Biochemist: How does an antibody grip a surface that mixes acidic side chains with exposed nonpolar patches? That is the problem posed by this Streptococcus HicB family antitoxin, from a type II toxin-antitoxin system.

The target is: MIKNYPAIFHNEANGRYWVEFPDFAGGTQGDNLEEARRNAKEFLSGVLETYYIEKMPLPDPSNLDTLCTCDGHVEFVEV

The starting Fv is: VH: QVQLVQSGAEVKKPGSSVKVSCKASGYLFRVFPIHWVRQAPGQGLEWMGEIQPSSGWTDYNQRFKGRVTITADESTSTAYMELSSLRSEDTAVYYCARLAYLPRKLDVIWGQGTLVTVSS VL: DIVMTQTPLSLSVTPGQPASISCRSSQSLLRSNGDTSLHWYLQKPGQSPQLLIYEVSNRASGVPDRFSGSGSGTDFTLKISRVEAEDVGVYYCMQDLRNRLTFGQGTKLEIK

This is the structural model for those sequences.
Amino acid sequence: MIKNYPAIFHNEANGRYWVEFPDFAGGTQGDNLEEARRNAKEFLSGVLETYYIEKMPLPDPSNLDTLCTCDGHVEFVEV
Amino acid sequence: QVQLVQSGAEVKKPGSSVKVSCKASGYLFRVFPIHWVRQAPGQGLEWMGEIQPSSGWTDYNQRFKGRVTITADESTSTAYMELSSLRSEDTAVYYCARLAYLPRKLDVIWGQGTLVTVSS
Amino acid sequence: DIVMTQTPLSLSVTPGQPASISCRSSQSLLRSNGDTSLHWYLQKPGQSPQLLIYEVSNRASGVPDRFSGSGSGTDFTLKISRVEAEDVGVYYCMQDLRNRLTFGQGTKLEIK
Repeated sequence: MIKNYPAIFHNEANGRYWVEFPDFAGGTQGDNLEEARRNAKEFLSGVLETYYIEKMPLPDPSNLDTLCTCDGHVEFVEV
Repeated sequence: QVQLVQSGAEVKKPGSSVKVSCKASGYLFRVFPIHWVRQAPGQGLEWMGEIQPSSGWTDYNQRFKGRVTITADESTSTAYMELSSLRSEDTAVYYCARLAYLPRKLDVIWGQGTLVTVSS
Repeated sequence: DIVMTQTPLSLSVTPGQPASISCRSSQSLLRSNGDTSLHWYLQKPGQSPQLLIYEVSNRASGVPDRFSGSGSGTDFTLKISRVEAEDVGVYYCMQDLRNRLTFGQGTKLEIK
């Protein structure tokens, strides 16, 4: 089943990004936004595959209203 | 069983380089970052950098000023750390570690450590 | 980088007595979902570090309940209610908020 999860993209100095996935307590980075988006998709794909192999239930995607996005922006990542 | 098994101890001369391997088993290697951490004799833990194996993306501690290179080979489930221009203060145990956030826990696995001795 | 500061750096404890170790971060370790990226490790002599407490207060598998963690924001504490001989080693706090790890200096625990 295809799942769509929020990711928070935080812009750092020098144009780098760090990306967090609230529902998986982890994330990734990139040297620019396009790389961060690609890495975010790869991260999510791998985590979902791990859940599938380990027979772990997928979390429901977080509601934006429950998140502190602070100085980041949200994109929903689909795999 | 999740394991990280590192290559054996090495003795090196100043100015040379060393490449330590970290072979992973028991989990999807490409999914979780591998971190490299070193510990000089009698000292604390110092983060050197990380790699995300699926993309090859790396991040480094600036303290090493480009002397460290971290790579990964998905086909062998092995990460590598190479430290160049070795100095005597690089004598340390070098660890690889994998941090994985799973439901209701943080799962952390450390390699057994690799002693690198730099002496003239 | 986020600086982690531990106190004390050395602790000598009579068996059966409590011990307490403080860790302070230079900035908040709170993630967007409310979890806090602060963990504790024990490194016993001659061994790799082992995870003791994750996300402030959760004991890792196999860790006795005499170990507990608390704190929020930038101030965190590890407590051992009754120190046993097997607890000797160096304790480290660690943060991984942005997938960059930084460690406290370590607290060496010894038995008197």

Structural biologist: Every structure here is computed, and so is every gain, loss or tie; none is measured. HC and LC mark the antibody's heavy and light chains, each numbered sequentially, and unprefixed residues belong to the target.

Biochemist: What comes of HC V to L at position 31, in CDR-H1, with L to V at 102 and P to G at 103, in CDR-H3?

Structural biologist: The modelled interface improves, making this the running best. HC G103 trades proline's packing for a backbone hydrogen bond to Y51, and HC V102 settles against T50 and M56. HC L31 keeps G46 but loses V47. This design alone cannot apportion the credit.

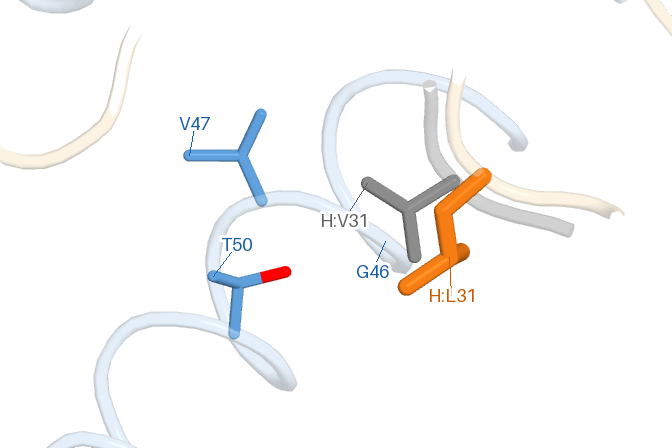
HC V to L at position 31 near G46, V47 and T50, with the old side chain gray, the new orange and target residues blue. Each close-up shows one of several predicted models, with close polar atoms joined by dashes; the text follows the consensus of the predictions, so the two can differ.

Biochemist: And HC Q to T at position 52, in CDR-H2?

Structural biologist: It ranks about the same. Glutamine's hydrogen bonds to T28 and Q29 disappear, so they seem dispensable.

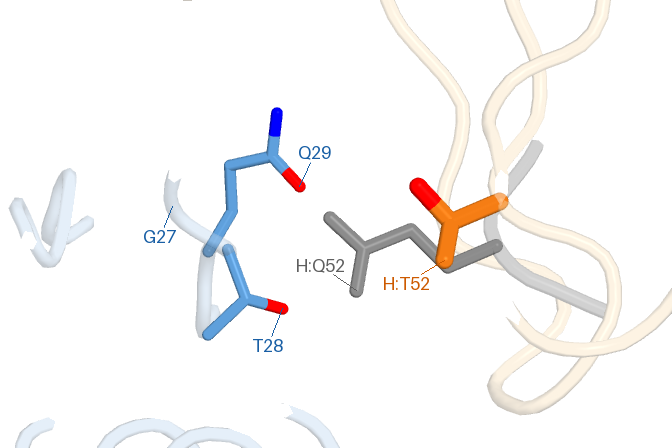
HC Q to T at position 52, beside G27, T28 and Q29.

Biochemist: What about HC L to V at position 31, the starting residue?

Structural biologist: That ranks far better and becomes the running best. Valine touches both G46 and V47, and HC F32 regains T50. The shorter side chain probably sits more snugly against this helix.

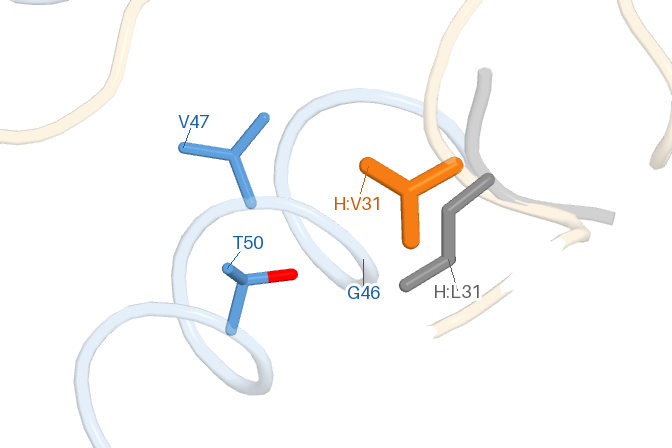
HC L to V at position 31, with G46, V47 and T50.

Biochemist: HC S to N at position 55, in CDR-H2?

Structural biologist: The predicted effect is neutral. Asparagine hydrogen-bonds to N39, which serine only grazes, without evident benefit.

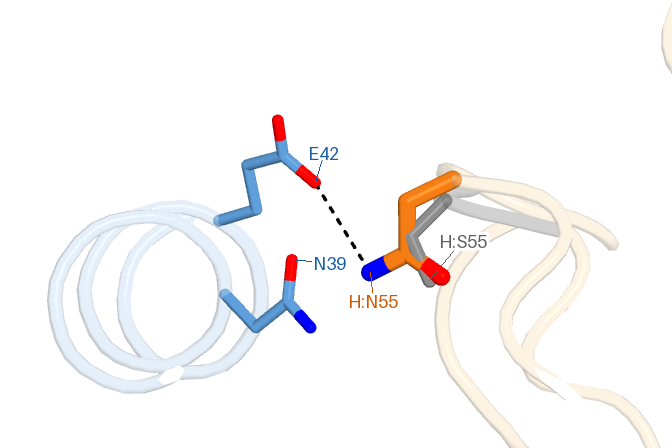
HC S to N at position 55, near N39 and E42.

Biochemist: Suppose HC E to R at position 50, in CDR-H2, accompanies LC R to S at 98, in CDR-L3.

Structural biologist: The modelled interface deteriorates sharply. HC R50 still hydrogen-bonds to Q29. LC S98 retains W18 but gives up H10 packing, the backbone bond to Q29 and salt bridges to E12 and D71. Either replacement could contribute.

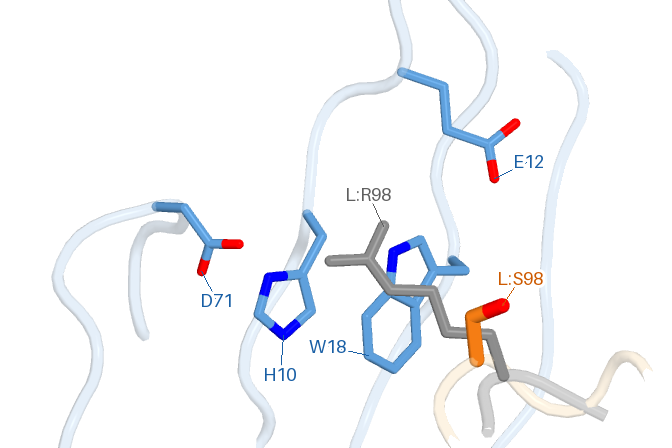
LC R to S at position 98, with H10, E12, W18 and D71.

Biochemist: How about HC L to V at position 28, in CDR-H1, with G to I at 103?

Structural biologist: It ranks far worse. HC V28 hardly reaches E49 and I53, where leucine rests. HC I103 adds packing against Y51 and M56, but LC R98 loses its salt bridges, so the disturbance extends beyond the replaced residues.

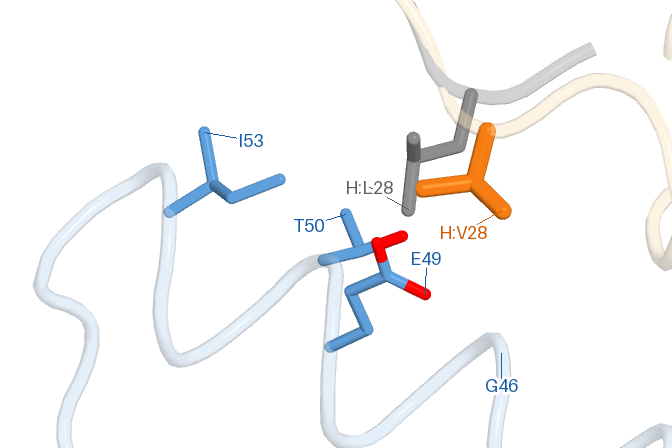
HC L to V at position 28, near G46, E49, T50 and I53.

Biochemist: And HC V to Q at position 31, with LC R to V at 98 and N to K at 99?

Structural biologist: The predicted effect is strongly negative. HC Q31 adds a hydrogen bond to the V47 backbone, but LC V98 cannot form salt bridges, and LC K99 exchanges W18 and a bond to the G27 backbone for contact with Q29. Their individual costs are unresolved.

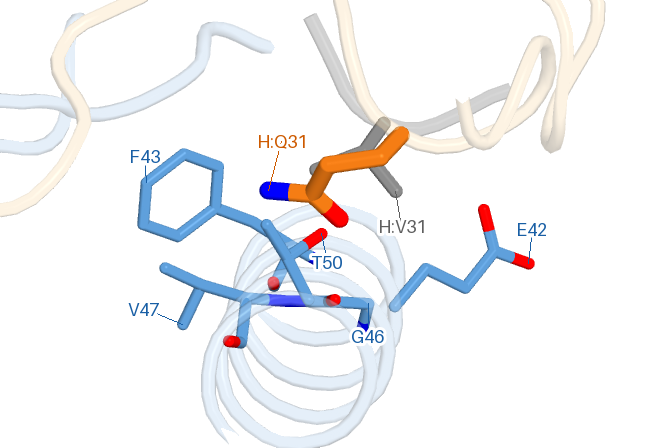
HC V to Q at position 31, among F43, G46, V47 and T50.

Biochemist: What does LC R to L at position 98 do alone?

Structural biologist: It underperforms badly in silico. Leucine preserves W18 packing and the backbone bond to Q29, but loses H10, E12 and D71. Arginine's charge and reach toward those carboxylates likely matter.

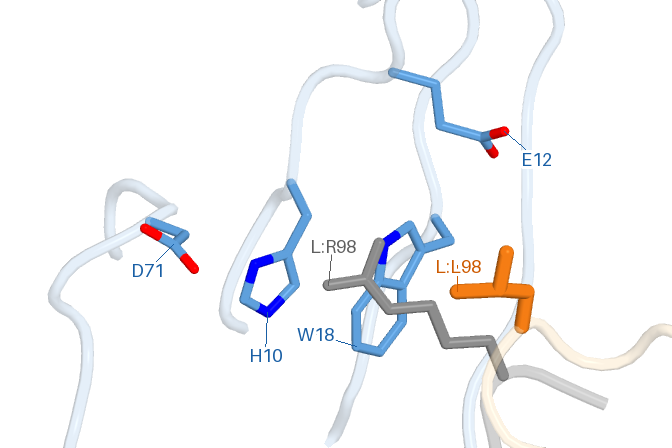
LC R to L at position 98, beside H10, E12, W18 and D71.

Biochemist: Consider HC R to K at position 30, in CDR-H1, with S to R at 54, in CDR-H2.

Structural biologist: That design ranks far worse. HC K30 loses the salt bridge to E49, while HC R54 pairs with both E42 and E49. Packing on V47 and Y51 also lapses, perhaps outweighing the new ion pairs.

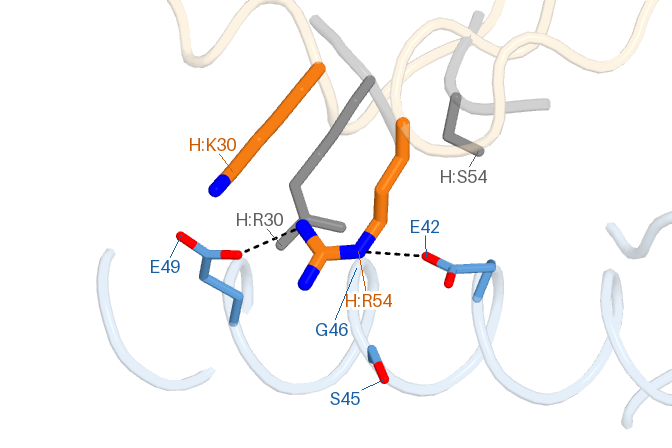
HC S to R at position 54 and R to K at 30, with E42, S45, G46 and E49.

Biochemist: HC V to P at position 102?

Structural biologist: The ranking hardly moves. Proline keeps Y51 and swaps M56 for V47, while the HC G103 backbone bonds to F24 instead of Y51. The loop apparently has a comparable alternative fit.

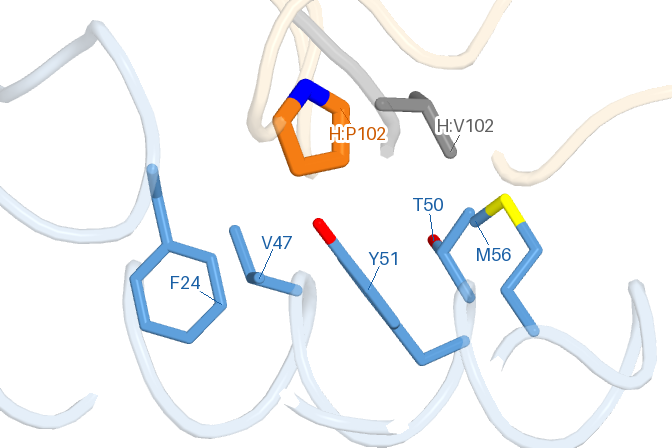
HC V to P at position 102, near F24, V47, Y51 and M56.

Biochemist: And HC S to G at position 55?

Structural biologist: It ties with the running best in silico. Glycine makes no lasting contact, but serine offers only a brush with N39 anyway.

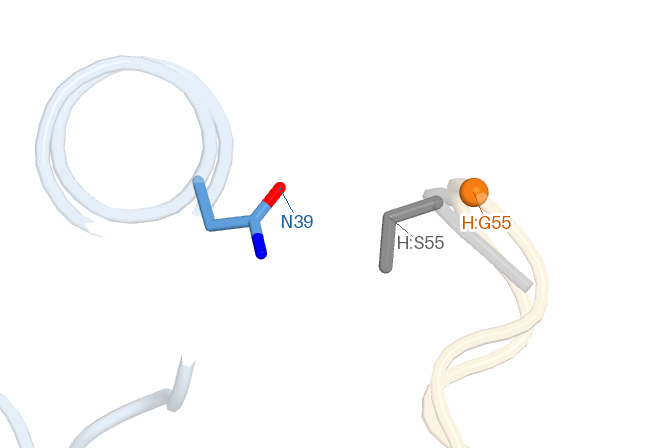
HC S to G at position 55, beside N39.

Biochemist: What happens with HC Q to V at position 52, S to N at 54 and, in CDR-H3, Y to F at 101?

Structural biologist: The modelled interface deteriorates greatly, and the antibody shifts on the target. HC V52 loses the Q29 bond and HC N54 leaves E42, although HC F101 extends from A25 onto D23 and F24. No single replacement can be blamed.

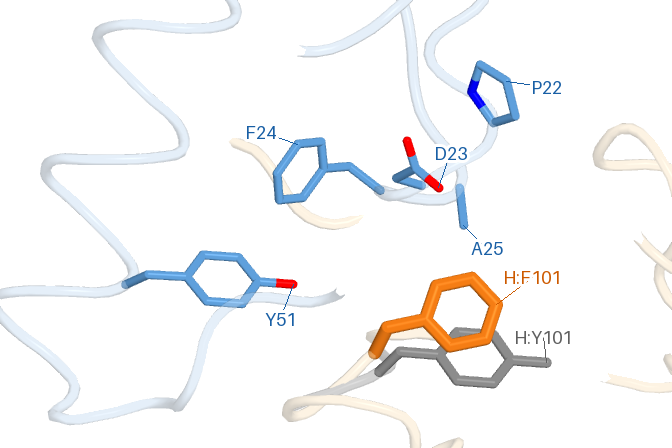
HC Y to F at position 101 near D23, F24, A25 and Y51, with the old binder overlaid on the new pose.

Biochemist: HC L to W at position 28?

Structural biologist: It ranks far worse. Tryptophan keeps E49 but loses I53, and HC V102 slips off Y51. The bulky ring probably fits this helix less well than leucine.

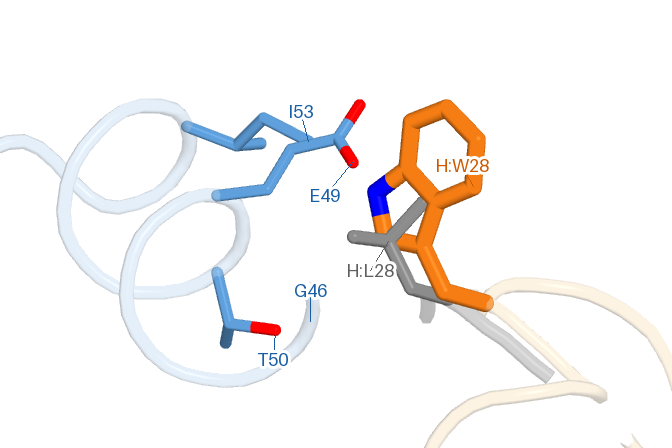
HC L to W at position 28, with G46, E49, T50 and I53.

Biochemist: How does HC Y to E at position 101 fare?

Structural biologist: The predicted effect is large and negative. Contact with A25 survives, but LC R98 loses H10 and D71, and LC N99 loses W18. A carboxylate may be costly against this nonpolar spot.

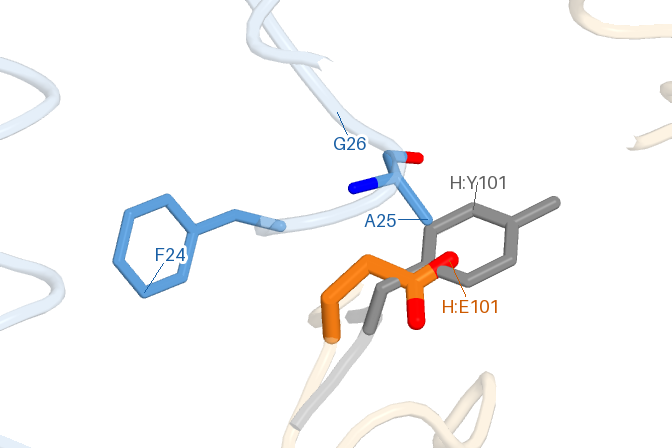
HC Y to E at position 101, beside F24, A25 and G26.

Biochemist: And HC G to Y at position 103?

Structural biologist: It underperforms in silico. Tyrosine keeps the backbone bond to Y51, packs against Y51, M56 and P57, and bonds to the P57 backbone. Those contacts don't explain the decline; glycine's conformational freedom might.

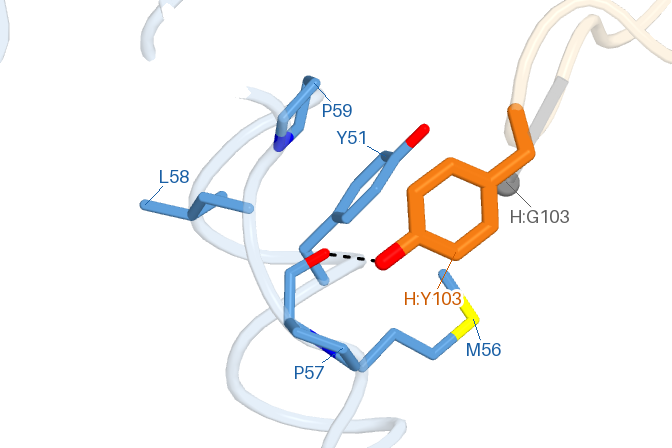
HC G to Y at position 103, near Y51, M56 and P57.

Biochemist: What of HC V to D at position 102?

Structural biologist: This ranks worse. Aspartate retains M56 but loses Y51, suggesting that the patch prefers a nonpolar partner.

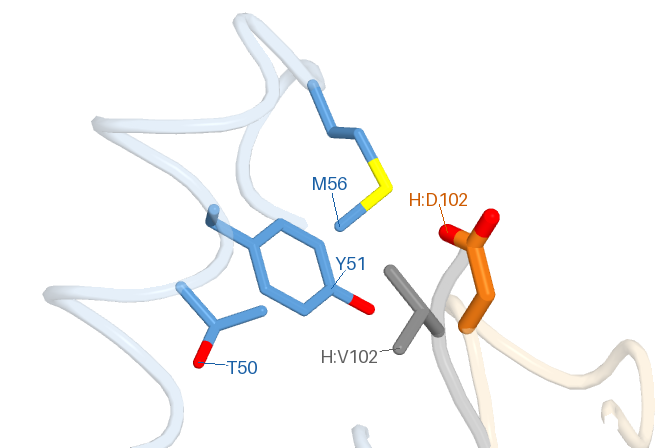
HC V to D at position 102, with T50, Y51 and M56.

Biochemist: Take HC Y to G at position 101, with LC S to T at 32, in CDR-L1, and LC R to K at 98.

Structural biologist: The design underperforms heavily in silico. HC G101 scarcely meets A25. LC T32 keeps its bonds to E20 but loses the backbone bond to C68. LC K98, though positive, makes neither salt bridge. Any of these could matter.

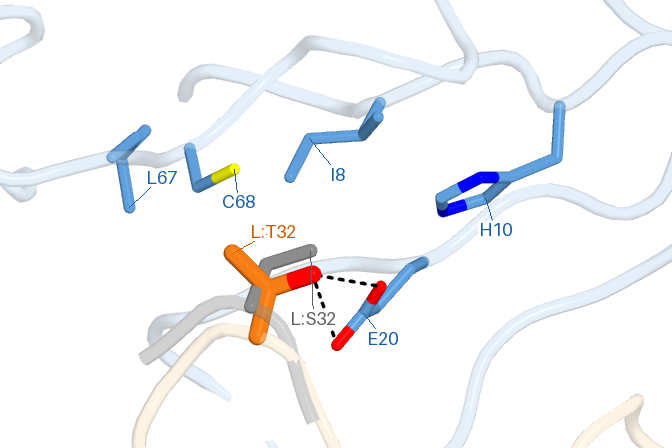
LC S to T at position 32, near I8, E20 and C68.

Biochemist: And HC W to F at position 57, in CDR-H2, with V to L at 102?

Structural biologist: The predicted effect is positive, giving a new running best. HC F57 still covers R16, Q29 and G30, without tryptophan's bond to D31. HC L102 keeps M56 but not Y51, and HC L28 gains G46. The contacts offer no clear explanation, and neither replacement is isolated.

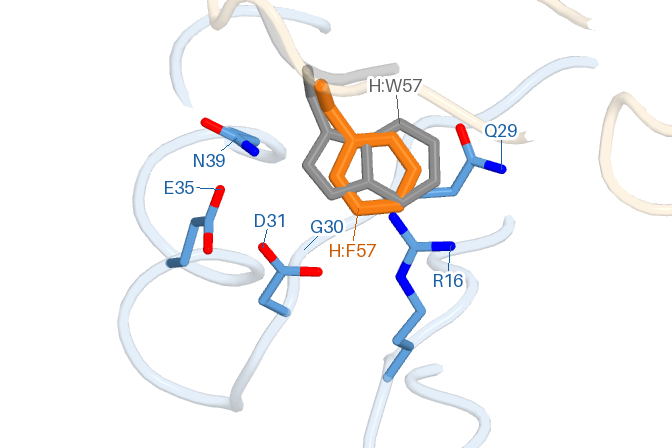
HC W to F at position 57, among R16, Q29, G30 and D31.

Biochemist: Which design is best overall?

Structural biologist: That one, which ranks far better than the start, with a confidently predicted interface. HC positions 31 and 102 are back to their starting residues, leaving HC W to F at position 57 and P to G at 103.

Its sequence is: VH: QVQLVQSGAEVKKPGSSVKVSCKASGYLFRVFPIHWVRQAPGQGLEWMGEIQPSSGFTDYNQRFKGRVTITADESTSTAYMELSSLRSEDTAVYYCARLAYLGRKLDVIWGQGTLVTVSS VL: DIVMTQTPLSLSVTPGQPASISCRSSQSLLRSNGDTSLHWYLQKPGQSPQLLIYEVSNRASGVPDRFSGSGSGTDFTLKISRVEAEDVGVYYCMQDLRNRLTFGQGTKLEIK

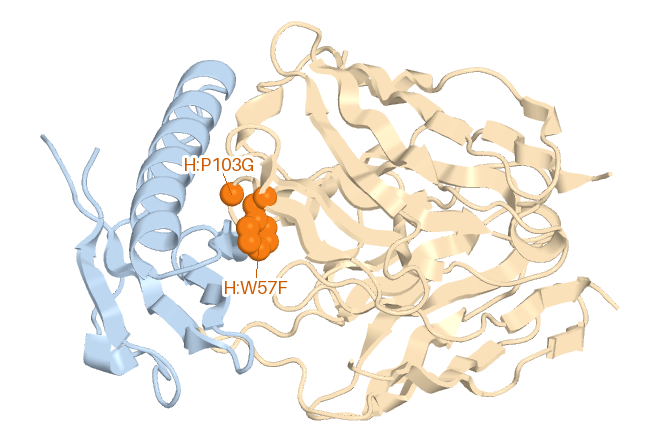
The final complex, with the target pale blue, the binder pale orange and side chains differing from the start as orange spheres.

Biochemist: So what does this target want from a binder?

Structural biologist: The predictions favor closely fitted nonpolar side chains along the helix from G46 to T50: HC L28, V31 and F32. In CDR-H3 they favor HC Y101 against A25, a nonpolar residue at HC 102 near M56, and HC G103 with its backbone bonded to Y51. They strongly prefer arginine at LC 98, lying against H10 and W18 while reaching E12 and D71.

The best model also has an aromatic ring at HC 57, salt bridges from HC R30 to E49 and HC D59 to R16, and hydrogen bonds from LC S32 to E20 and C68. HC 55 tolerates asparagine or glycine, and HC 52 threonine.

The predictions disfavor tryptophan at HC 28, leucine at HC 31, tyrosine at HC 103, acidic residues at HC 101 or 102, and removing LC R98. Fit appears to count for more here than simply adding contacts.